Q: The target is a glyoxalase/fosfomycin resistance/dioxygenase domain-containing protein from Enterococcus.

Target sequence: MYQQLTANLMVDSIEETLVFYQEKLSFSLVASVPNDEGYLQFAIVEKDGLHLMFQERRNLIKEYPMLETSATKPGITLFIKVTDFDQLYQSLKSNVTLAADLHETFYGTKEFAILDNSGYVLTFAES

Starting nanobody, numbered sequentially along the chain: QVQLQESGGGLVQPGGSLRLSCAASGTIIGNNFMGWYRQAPGKERELVASIVKRDATLYAESVEGRFTISRDNVKNTLYLQMNSLKPEDTAMYYCRDLLGTSWGQGTQVTVSS

This is the structural model for those sequences.
Amino acid sequence: MYQQLTANLMVDSIEETLVFYQEKLSFSLVASVPNDEGYLQFAIVEKDGLHLMFQERRNLIKEYPMLETSATKPGITLFIKVTDFDQLYQSLKSNVTLAADLHETFYGTKEFAILDNSGYVLTFAES
Amino acid sequence: QVQLQESGGGLVQPGGSLRLSCAASGTIIGNNFMGWYRQAPGKERELVASIVKRDATLYAESVEGRFTISRDNVKNTLYLQMNSLKPEDTAMYYCRDLLGTSWGQGTQVTVSS
């Protein structure tokens, strides 16, 4: 039985990513791992019981060489269902880059999407 | 159902030592990213020690060199060895799966003369 799923996102800078997720999206830092040079190579953040992991690009490629790339190229999107959708949209719309502005899906739900600091698309959908 | 039970707290003089234990059921500690948090009265919980990928251990600056996190996979138990204790270390101590959502009751550590 599967028990837990957590995304681990490749990023160029954990420090810059933590600033974005903490300041723009109100995530809390759970843990971080520095490398030998004092820069962060891994971090875990949490909001409302949901977790994300971030791993610095070179460190991640050492672990999984098949992910080799010269620059972070986001290849996934995140779909996040939320309560208090209108309040979230109003708080974010002027403070982050929108990937898709507020719209209604053919299912009749409201959505918008943002770009994080690394170019990952986060879609927020009305619950 | 994951359950974590902290123990080993108590009253100790400055400079003393304690070893905290965290017994787990419903999960295997060796398969998880684990951490010890503490919460002093009127303060927010803070992560003081963690064990993450490839058994990398990390410590808050305030406890580095004095605290050691470890685990025993046979006993399914996480440990925090606390040496050279200071009054500032007085807090309720909690273990946690860093990707989990549940907290135990914690174990009180009090450092005073």
């Amino acid at each position: 039985m599967y028990q837990q799923l957590t995304a681990n996102l490749m990023v160029d800078s954990i420090e810059e990513t933590l600033v974005f997720y903490q300041e723009k999206l109100s995530f809390s830092l759970v843990a971080s791992v520095p490398n030998d040079e004092g820069y962060l190579q891994f971090a875990i953040v949490e909001k409302d019981g949901l977790h994300l992991m971030f791993q610095e690009r070179r460190n991640l490629i050492k672990e999984y060489p098949m992910l080799e790339t010269s620059a972070t190229k986001p290849g996934i999107t995140l779909f996040i269902k939320v309560t208090d959708f209108d309040q979230l949209y109003q708080s974010l719309k002027s403070n982050v880059t929108l990937a898709a502005d507020l719209h209604e899906t053919f299912y009749g739900t409201k959505e918008f999407a943002i770009l994080d600091n690394s170019g990952y698309v986060l879609t927020f959908a009305e619950s | 159902q994951v359950q974590l039970q902290e123990s080993g707290g108590g009253l100790v003089q400055p400079g003393g030592s304690l070893r905290l234990s965290c017994a787990a059921s419903g999960t295997i500690i060796g398969n998880n990213f684990m951490g010890w948090y503490r919460q002093a009265p009127g303060k927010e919980r803070e992560l003081v020690a963690s064990i993450v990928k490839r058994d990398a251990t990390l410590y808050a600056e305030s406890v580095e060199g004095r605290f050691t996190i470890s685990r025993d996979n046979v006993k399914n138990t996480l440990y925090l060895q606390m040496n050279s204790l200071k009054p500032e270390d007085t807090a309720m101590y909690y273990c946690r799966d860093l990707l989990g959502t549940s907290w135990g009751q914690g174990t009180q550590v009090t450092v005073s003369s």

A: Every structure and every effect on binding described here is a computer prediction, not a measurement.

Q: What happens in the first step, when the binder's Lys53 in CDR2 goes to Gly?

A: This substitution is predicted to diminish binding. Lys53 lies against the target's Phe42, hydrogen bonds to its Gln55 and forms a salt bridge with its Glu63. Glycine can do none of this, and the variant has no reliable pose. The missing side chain or a more flexible loop could be responsible.

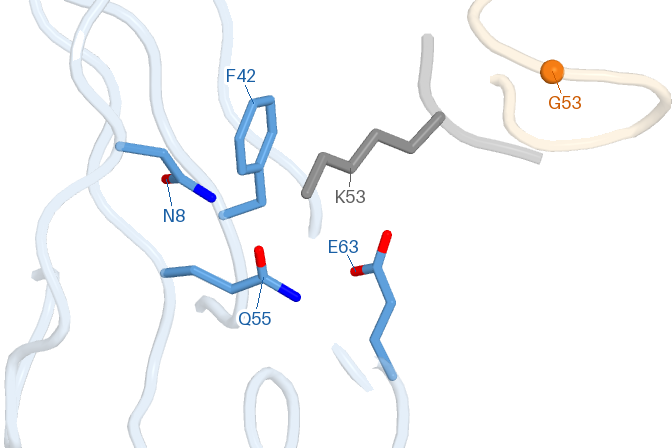
Lys53 to Gly overlaid on the earlier pose, with the old side chain gray, the new residue orange and the target's Asn8, Phe42, Gln55 and Glu63 blue. Only one of the repeated predictions is pictured each time, with dashes for its possible hydrogen bonds; only those that persist from model to model count as bonds in the text.

Q: What about Leu99 to Tyr, in the binder's CDR3?

A: It is predicted to diminish binding. Leu99 nestles against the target's Ile44, His51 and Met53, while its backbone hydrogen bonds to the target's Gln4 and His51. With tyrosine, the binder cannot be placed with confidence, perhaps because a rigid ring does not fit the space leucine fills.

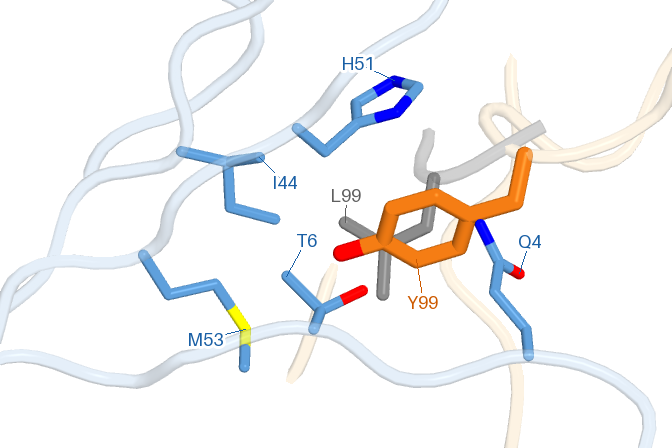
Leu99 to Tyr, with the target's Gln4, Thr6, Ile44, His51 and Met53.

Q: And the next binder residue, Gly100 to Ser?

A: Predicted binding is essentially unchanged. Glycine grazes the target's Gln4 and His51, and serine grazes only His51. The binder's Leu98 picks up contact with the target's Ile44, but the parent sequence, meaning the best design so far, stays as it is.

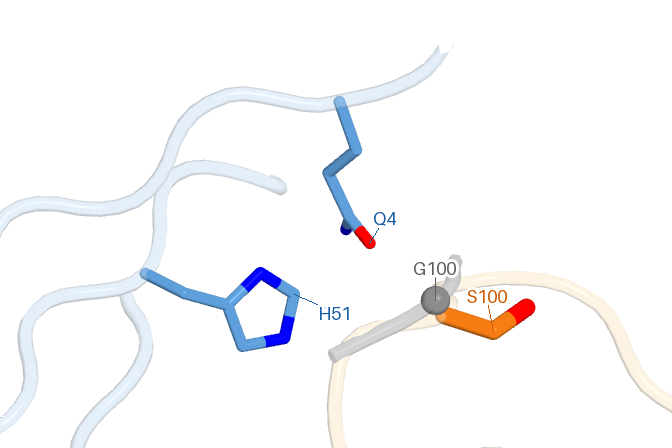
Gly100 to Ser, beside the target's Gln4 and His51.

Q: How does the binder fare with Leu99 to Ser?

A: Serine is predicted to diminish binding, and again no trustworthy pose emerges. It is small and polar, so it probably cannot replace leucine's nonpolar contact with the target's Ile44, His51 and Met53. Together with tyrosine, this suggests a spot that suits a medium-sized aliphatic side chain.

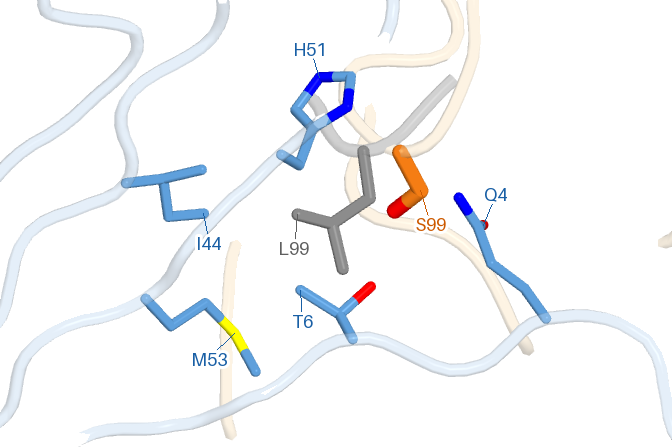
Leu99 to Ser, with the target's Gln4, Thr6, Ile44, His51 and Met53.

Q: What does Arg54 to Glu do in the binder's CDR2?

A: The charge reversal is predicted to boost binding, and it joins the parent sequence. Arg54 only brushes the target's Glu63, and Glu54 has no lasting contact, but the pose shifts. The binder's Lys53 lets go of the target's Phe42, Gln55 and Glu63. In exchange, the target's Val30 gains contact with the binder's Leu47 and a backbone hydrogen bond from its Ser50, while the binder's Leu58 reaches the target's Leu29. The benefit may come from this new seating along a target strand.

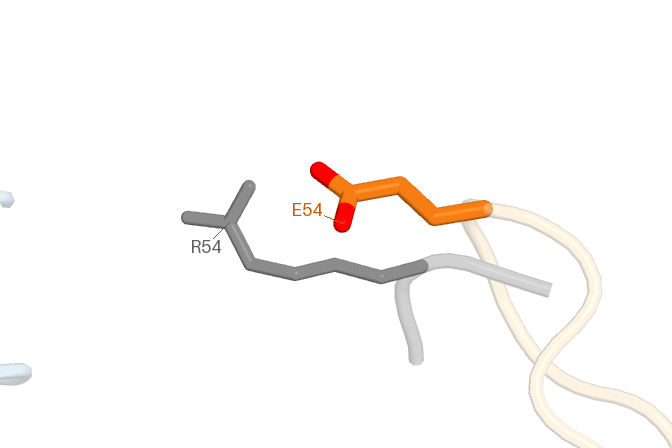
Arg54 to Glu, with the old binder overlaid on the new pose and no target residue near enough to draw.

Q: Staying in the binder's CDR2, what about Leu58 to Trp?

A: That is predicted to diminish binding. Leucine rests on the target's Leu29 and Val30, whereas tryptophan sits on its Ala31. The binder's Val52 also loses the target's Val33, and the binder's Leu99 loses the target's Ile44. The bulky ring seems to unsettle contacts well beyond its own.

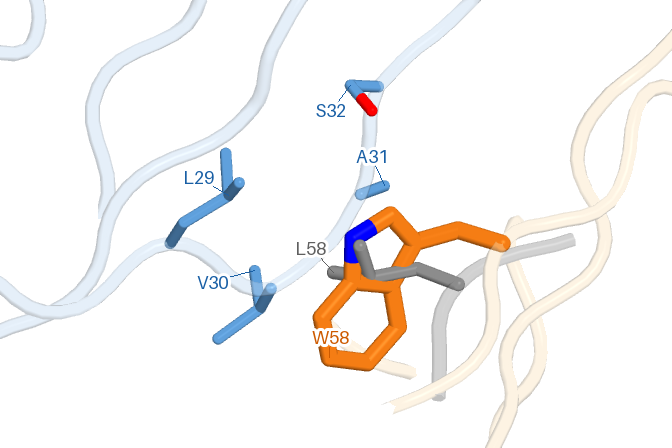
Leu58 to Trp, with the target's Leu29, Val30, Ala31 and Ser32.

Q: And Leu58 to Asp?

A: Binding is predicted to hold about level, so the parent sequence keeps leucine. Aspartate lies against the target's Pro34 instead, and the binder's Leu47 and Ser50 leave the target's Val30. New contacts may compensate: the binder's Phe33, Leu47 and Val52 meet the target's Met53, Ala31 and Phe42, respectively. Position 58 apparently need not be hydrophobic if the binder can settle differently.

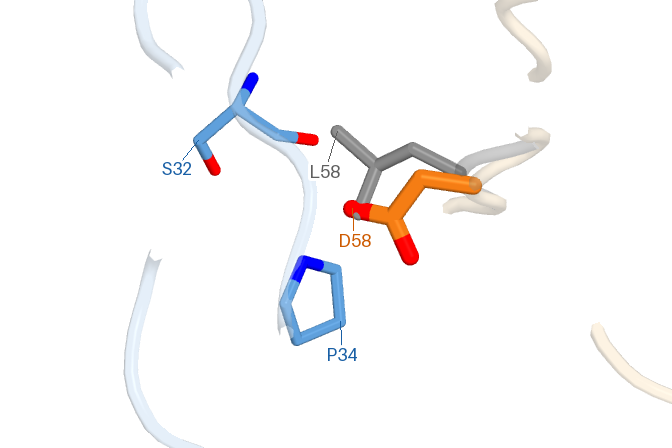
Leu58 to Asp, with the old binder overlaid on the new pose near the target's Ser32 and Pro34.

Q: The next step takes the binder's Ser50, also in CDR2, to Gly. What follows?

A: There is little predicted change, and serine stays. Glycine gives up the hydrogen bond to the backbone of the target's Val30, and the binder's Leu47 and Leu58 lose their contacts on that strand. Meanwhile the binder's Lys53 regains the target's Phe42 and Glu63, and the backbone of the binder's Leu99 bonds to the target's His51. The gains and losses appear to cancel.

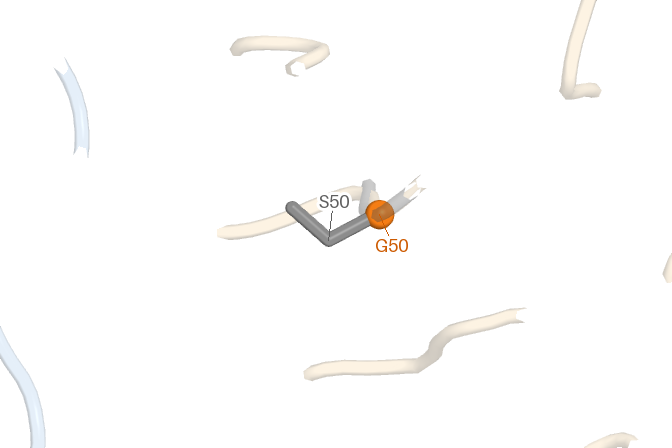
Ser50 to Gly, with the old binder overlaid on the new pose and no target residue close enough to show.

Q: What comes of Ile28 to Ser, in the binder's CDR1?

A: This one is predicted to boost binding and is carried forward. Neither residue makes sustained contact with the target. Elsewhere, the binder's Leu58 adds the target's Ala31, and the binder's Asp97 forms a hydrogen bond with the target's Gln4. The effect looks indirect, possibly through loop shape, and the contacts do not show how it arises.

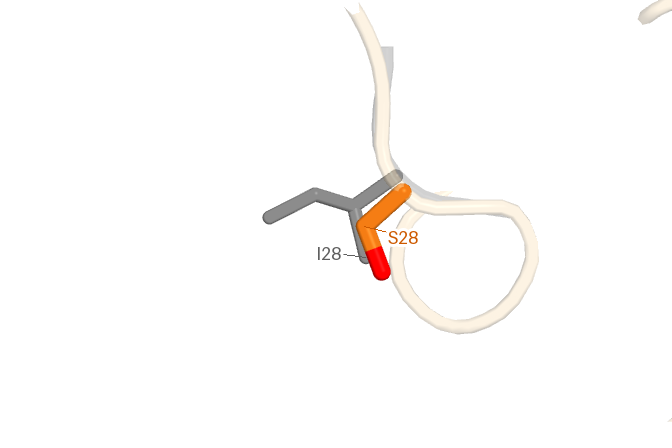
Ile28 to Ser, with no target residue within drawing range.

Q: On that parent sequence, what about Leu58 to Thr?

A: Threonine is predicted to diminish binding sharply. Leucine spans the target's Leu29, Val30 and Ala31, while threonine just skims its Ser32. The binder's Tyr37 and Ser50 lose hydrogen bonds to the target's Glu46 and Val30, and the binder's Val52 leaves the target's Val33, although the salt bridge from the binder's Lys53 to the target's Glu63 returns. Since aspartate is tolerated in the earlier parent sequence, polarity alone is an unlikely cause. Threonine's branching near the backbone may matter.

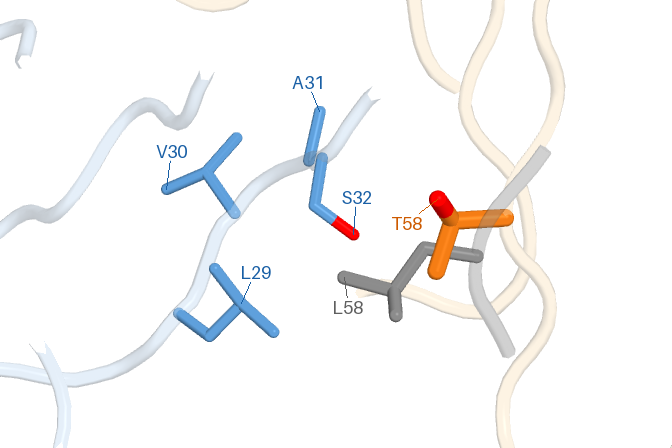
Leu58 to Thr, with the target's Leu29, Val30, Ala31 and Ser32.

Q: What if the binder's Leu98, in CDR3, goes to Met?

A: The substitution is predicted to diminish binding substantially. Methionine keeps leucine's backbone hydrogen bond to the target's His51 and even adds contact with its Val30, but the binder's Asp97 loses its bond to the target's Gln4. A longer, more flexible side chain may hold the loop less well, though these contacts only partly explain so large a drop.

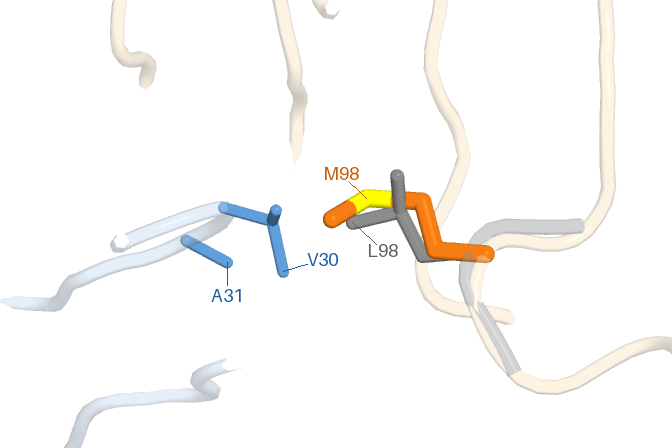
Leu98 to Met, near the target's Val30 and Ala31.

Q: How about Val52 to Thr in the binder's CDR2?

A: It is predicted to be roughly neutral and is not kept. Threonine has nearly valine's shape and leans on the target's Val33 in the same way, though the binder's Leu58 slips off the target's Ala31. Shape probably matters more here than being wholly nonpolar.

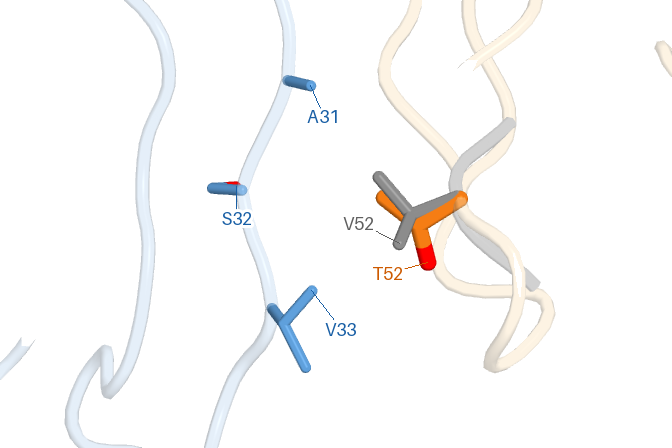
Val52 to Thr, with the target's Ala31, Ser32 and Val33.

Q: And Ala56 to Ser, in the same binder loop?

A: Predicted binding scarcely moves, so alanine remains. Both small residues touch the target's Val33, and the added hydroxyl finds no steady hydrogen bond to the target.

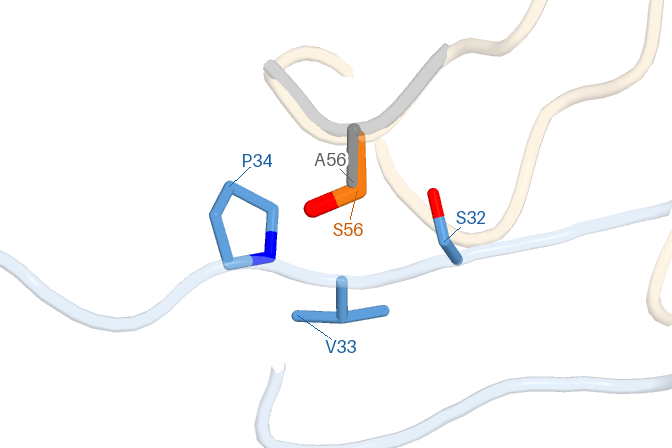
Ala56 to Ser, with the target's Ser32, Val33 and Pro34.

Q: What is the effect of the binder's Lys53 to Arg?

A: No appreciable change in binding is predicted, and lysine is retained. In the current pose it only grazes the target's Val33, and arginine grazes that residue and the target's Gln41. Neither forms a salt bridge here, so the two long, positive side chains seem interchangeable.

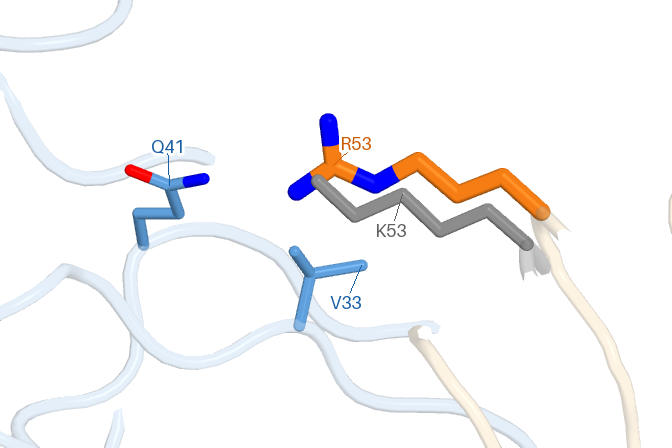
Lys53 to Arg, beside the target's Val33 and Gln41.

Q: What does the step from Ser50 to Thr do to the binder?

A: It is predicted to diminish binding markedly. Serine's hydrogen bond to the backbone of the target's Val30 gives way to glancing contact with the target's Val30 and Ala31. The binder's Tyr37 loses the target's Glu46, and the binder's Leu58 loses Val30, while the binder's Phe33 and Lys53 gain the target's Met53 and Glu63, respectively. Glycine also lacks that hydrogen bond yet is tolerated, so crowding by the extra methyl group is the likelier problem.

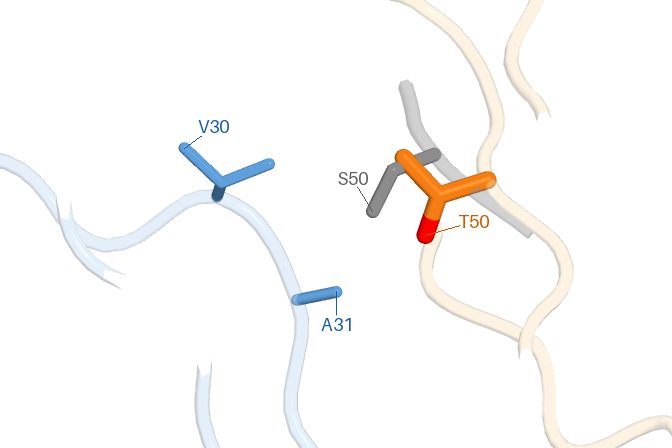
Ser50 to Thr, next to the target's Val30 and Ala31.

Q: And the binder's Val52 to Trp?

A: Tryptophan is predicted to diminish binding severely. Valine fits against the target's Val33, but the variant yields no dependable pose. Given that threonine is accepted, the space probably takes a compact side chain and has no room for a double ring.

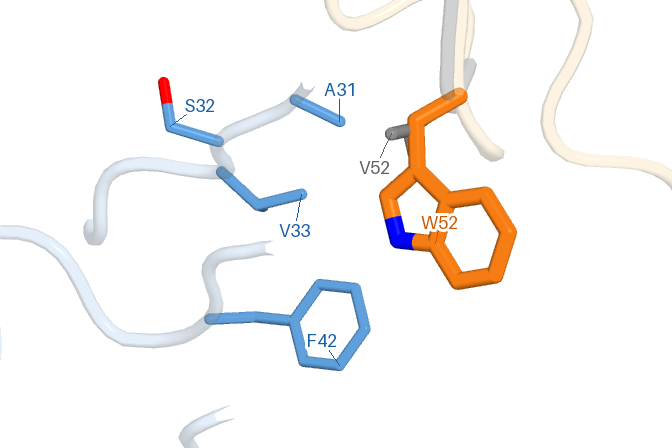
Val52 to Trp overlaid on the earlier pose, with the target's Ala31, Ser32, Val33 and Phe42.

Q: Back in the binder's CDR3, what about Leu98 to Ile?

A: Isoleucine is predicted to boost binding, and it enters the parent sequence. It preserves the backbone hydrogen bond to the target's His51 and adds nonpolar contact with its Val30. Methionine reaches Val30 too, so that contact cannot be the whole reason. The stiffer, beta-branched isoleucine may reach it without disturbing the loop, since the bond from the binder's Asp97 to the target's Gln4 survives.

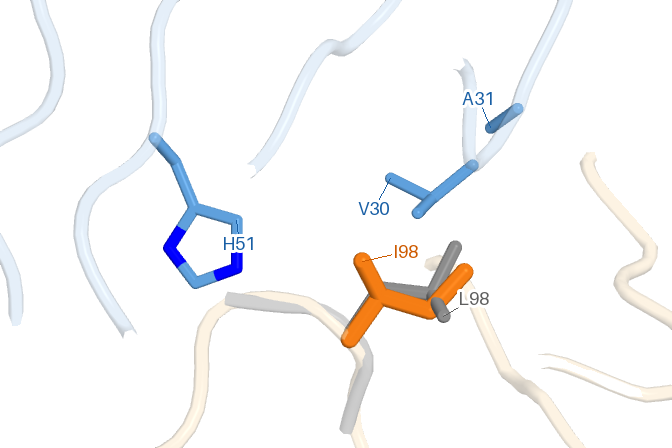
Leu98 to Ile, with the target's Val30, Ala31 and His51.

Q: What happens with the neighboring Leu99 to Gln?

A: This is predicted to diminish binding greatly. Glutamine trades leucine's contact with the target's Ile44 and His51 for a hydrogen bond to its Thr6, and the binder's Asp97 loses the target's Gln4. The new polar bond appears to be a poor exchange for a snug nonpolar fit, in keeping with the serine and tyrosine variants.

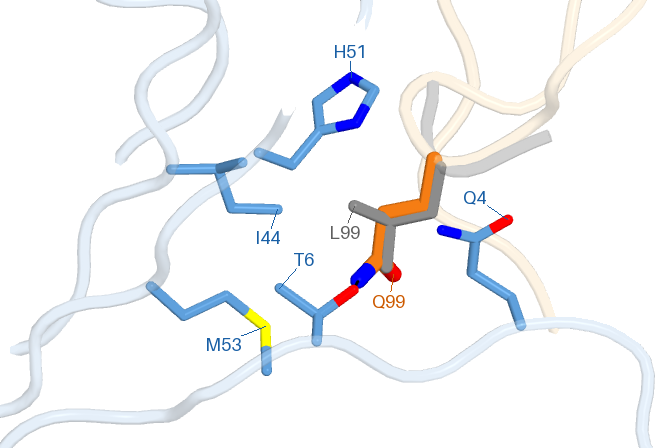
Leu99 to Gln, with the target's Gln4, Thr6, Ile44, His51 and Met53.

Q: And Asn32 to Leu, in the binder's CDR1?

A: Binding is predicted to stay much the same, and asparagine is kept. Neither side chain engages the target consistently, so the added hydrophobic surface has no partner there. The binder's Tyr37 gains some close contact with the target's Glu46, to little apparent effect.

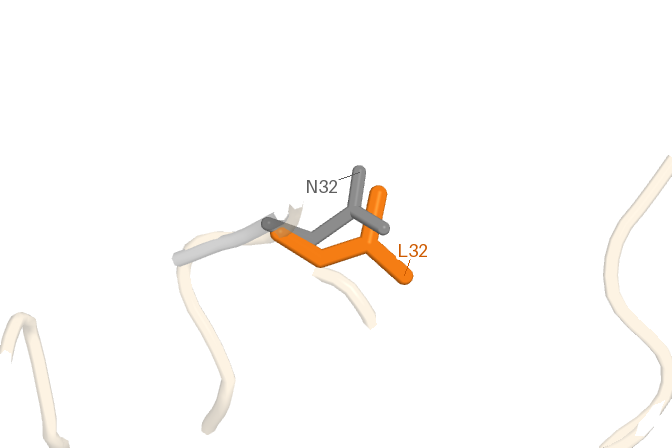
Asn32 to Leu, with no target residue near enough to appear.

Q: Which design comes out best overall?

A: It is the one carrying Arg54 to Glu, Ile28 to Ser and Leu98 to Ile. It is predicted to bind far better than the starting nanobody, and its interface is modelled with confidence.

Its sequence is: QVQLQESGGGLVQPGGSLRLSCAASGTSIGNNFMGWYRQAPGKERELVASIVKEDATLYAESVEGRFTISRDNVKNTLYLQMNSLKPEDTAMYYCRDILGTSWGQGTQVTVSS

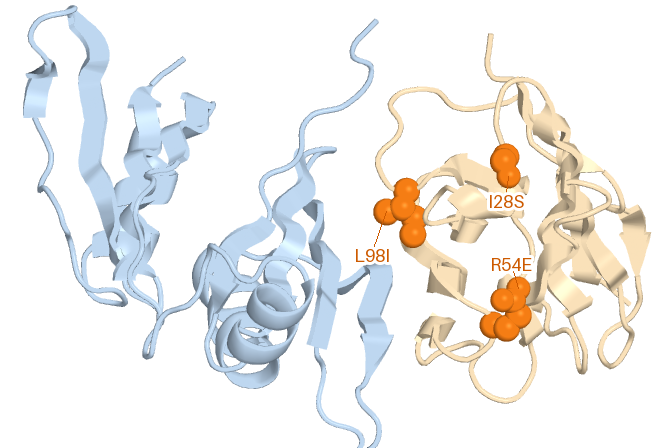
The whole final complex, with the target pale blue, the binder pale orange and the side chains that differ from the start as orange spheres.

Q: What does this target want from a binder?

A: The predictions favor closely fitted, mostly nonpolar side chains across the target's strands. The binder's Leu47, Leu58 and Ile98 converge on the target's Val30, with Leu58 also covering the target's Leu29 and Ala31. The binder's Val52 and Ala56 meet the target's Val33, and similar small polar residues serve about as well. The binder's Phe33 covers the target's Phe42 and Ile44, and the binder's Leu99, preferred over every replacement tried, sits on the target's Ile44 and His51.

Polar links complete the modelled interface. The binder's Ser50 and Ile98 hydrogen bond to the target's Val30 backbone and His51, respectively, and the binder's Asp97 bonds to the target's Gln4. The target's Glu46 takes a hydrogen bond from the binder's Tyr37 and a salt bridge from its Arg96. Away from direct contact, the predictions favor serine at binder position 28 and glutamate at 54.

They disfavor anything larger than serine at binder position 50, tryptophan at 52 or 58, threonine at 58, glycine at 53, methionine at 98, and polar or aromatic side chains at 99. Above all, they favor side chains that fit without dislodging the contacts around them.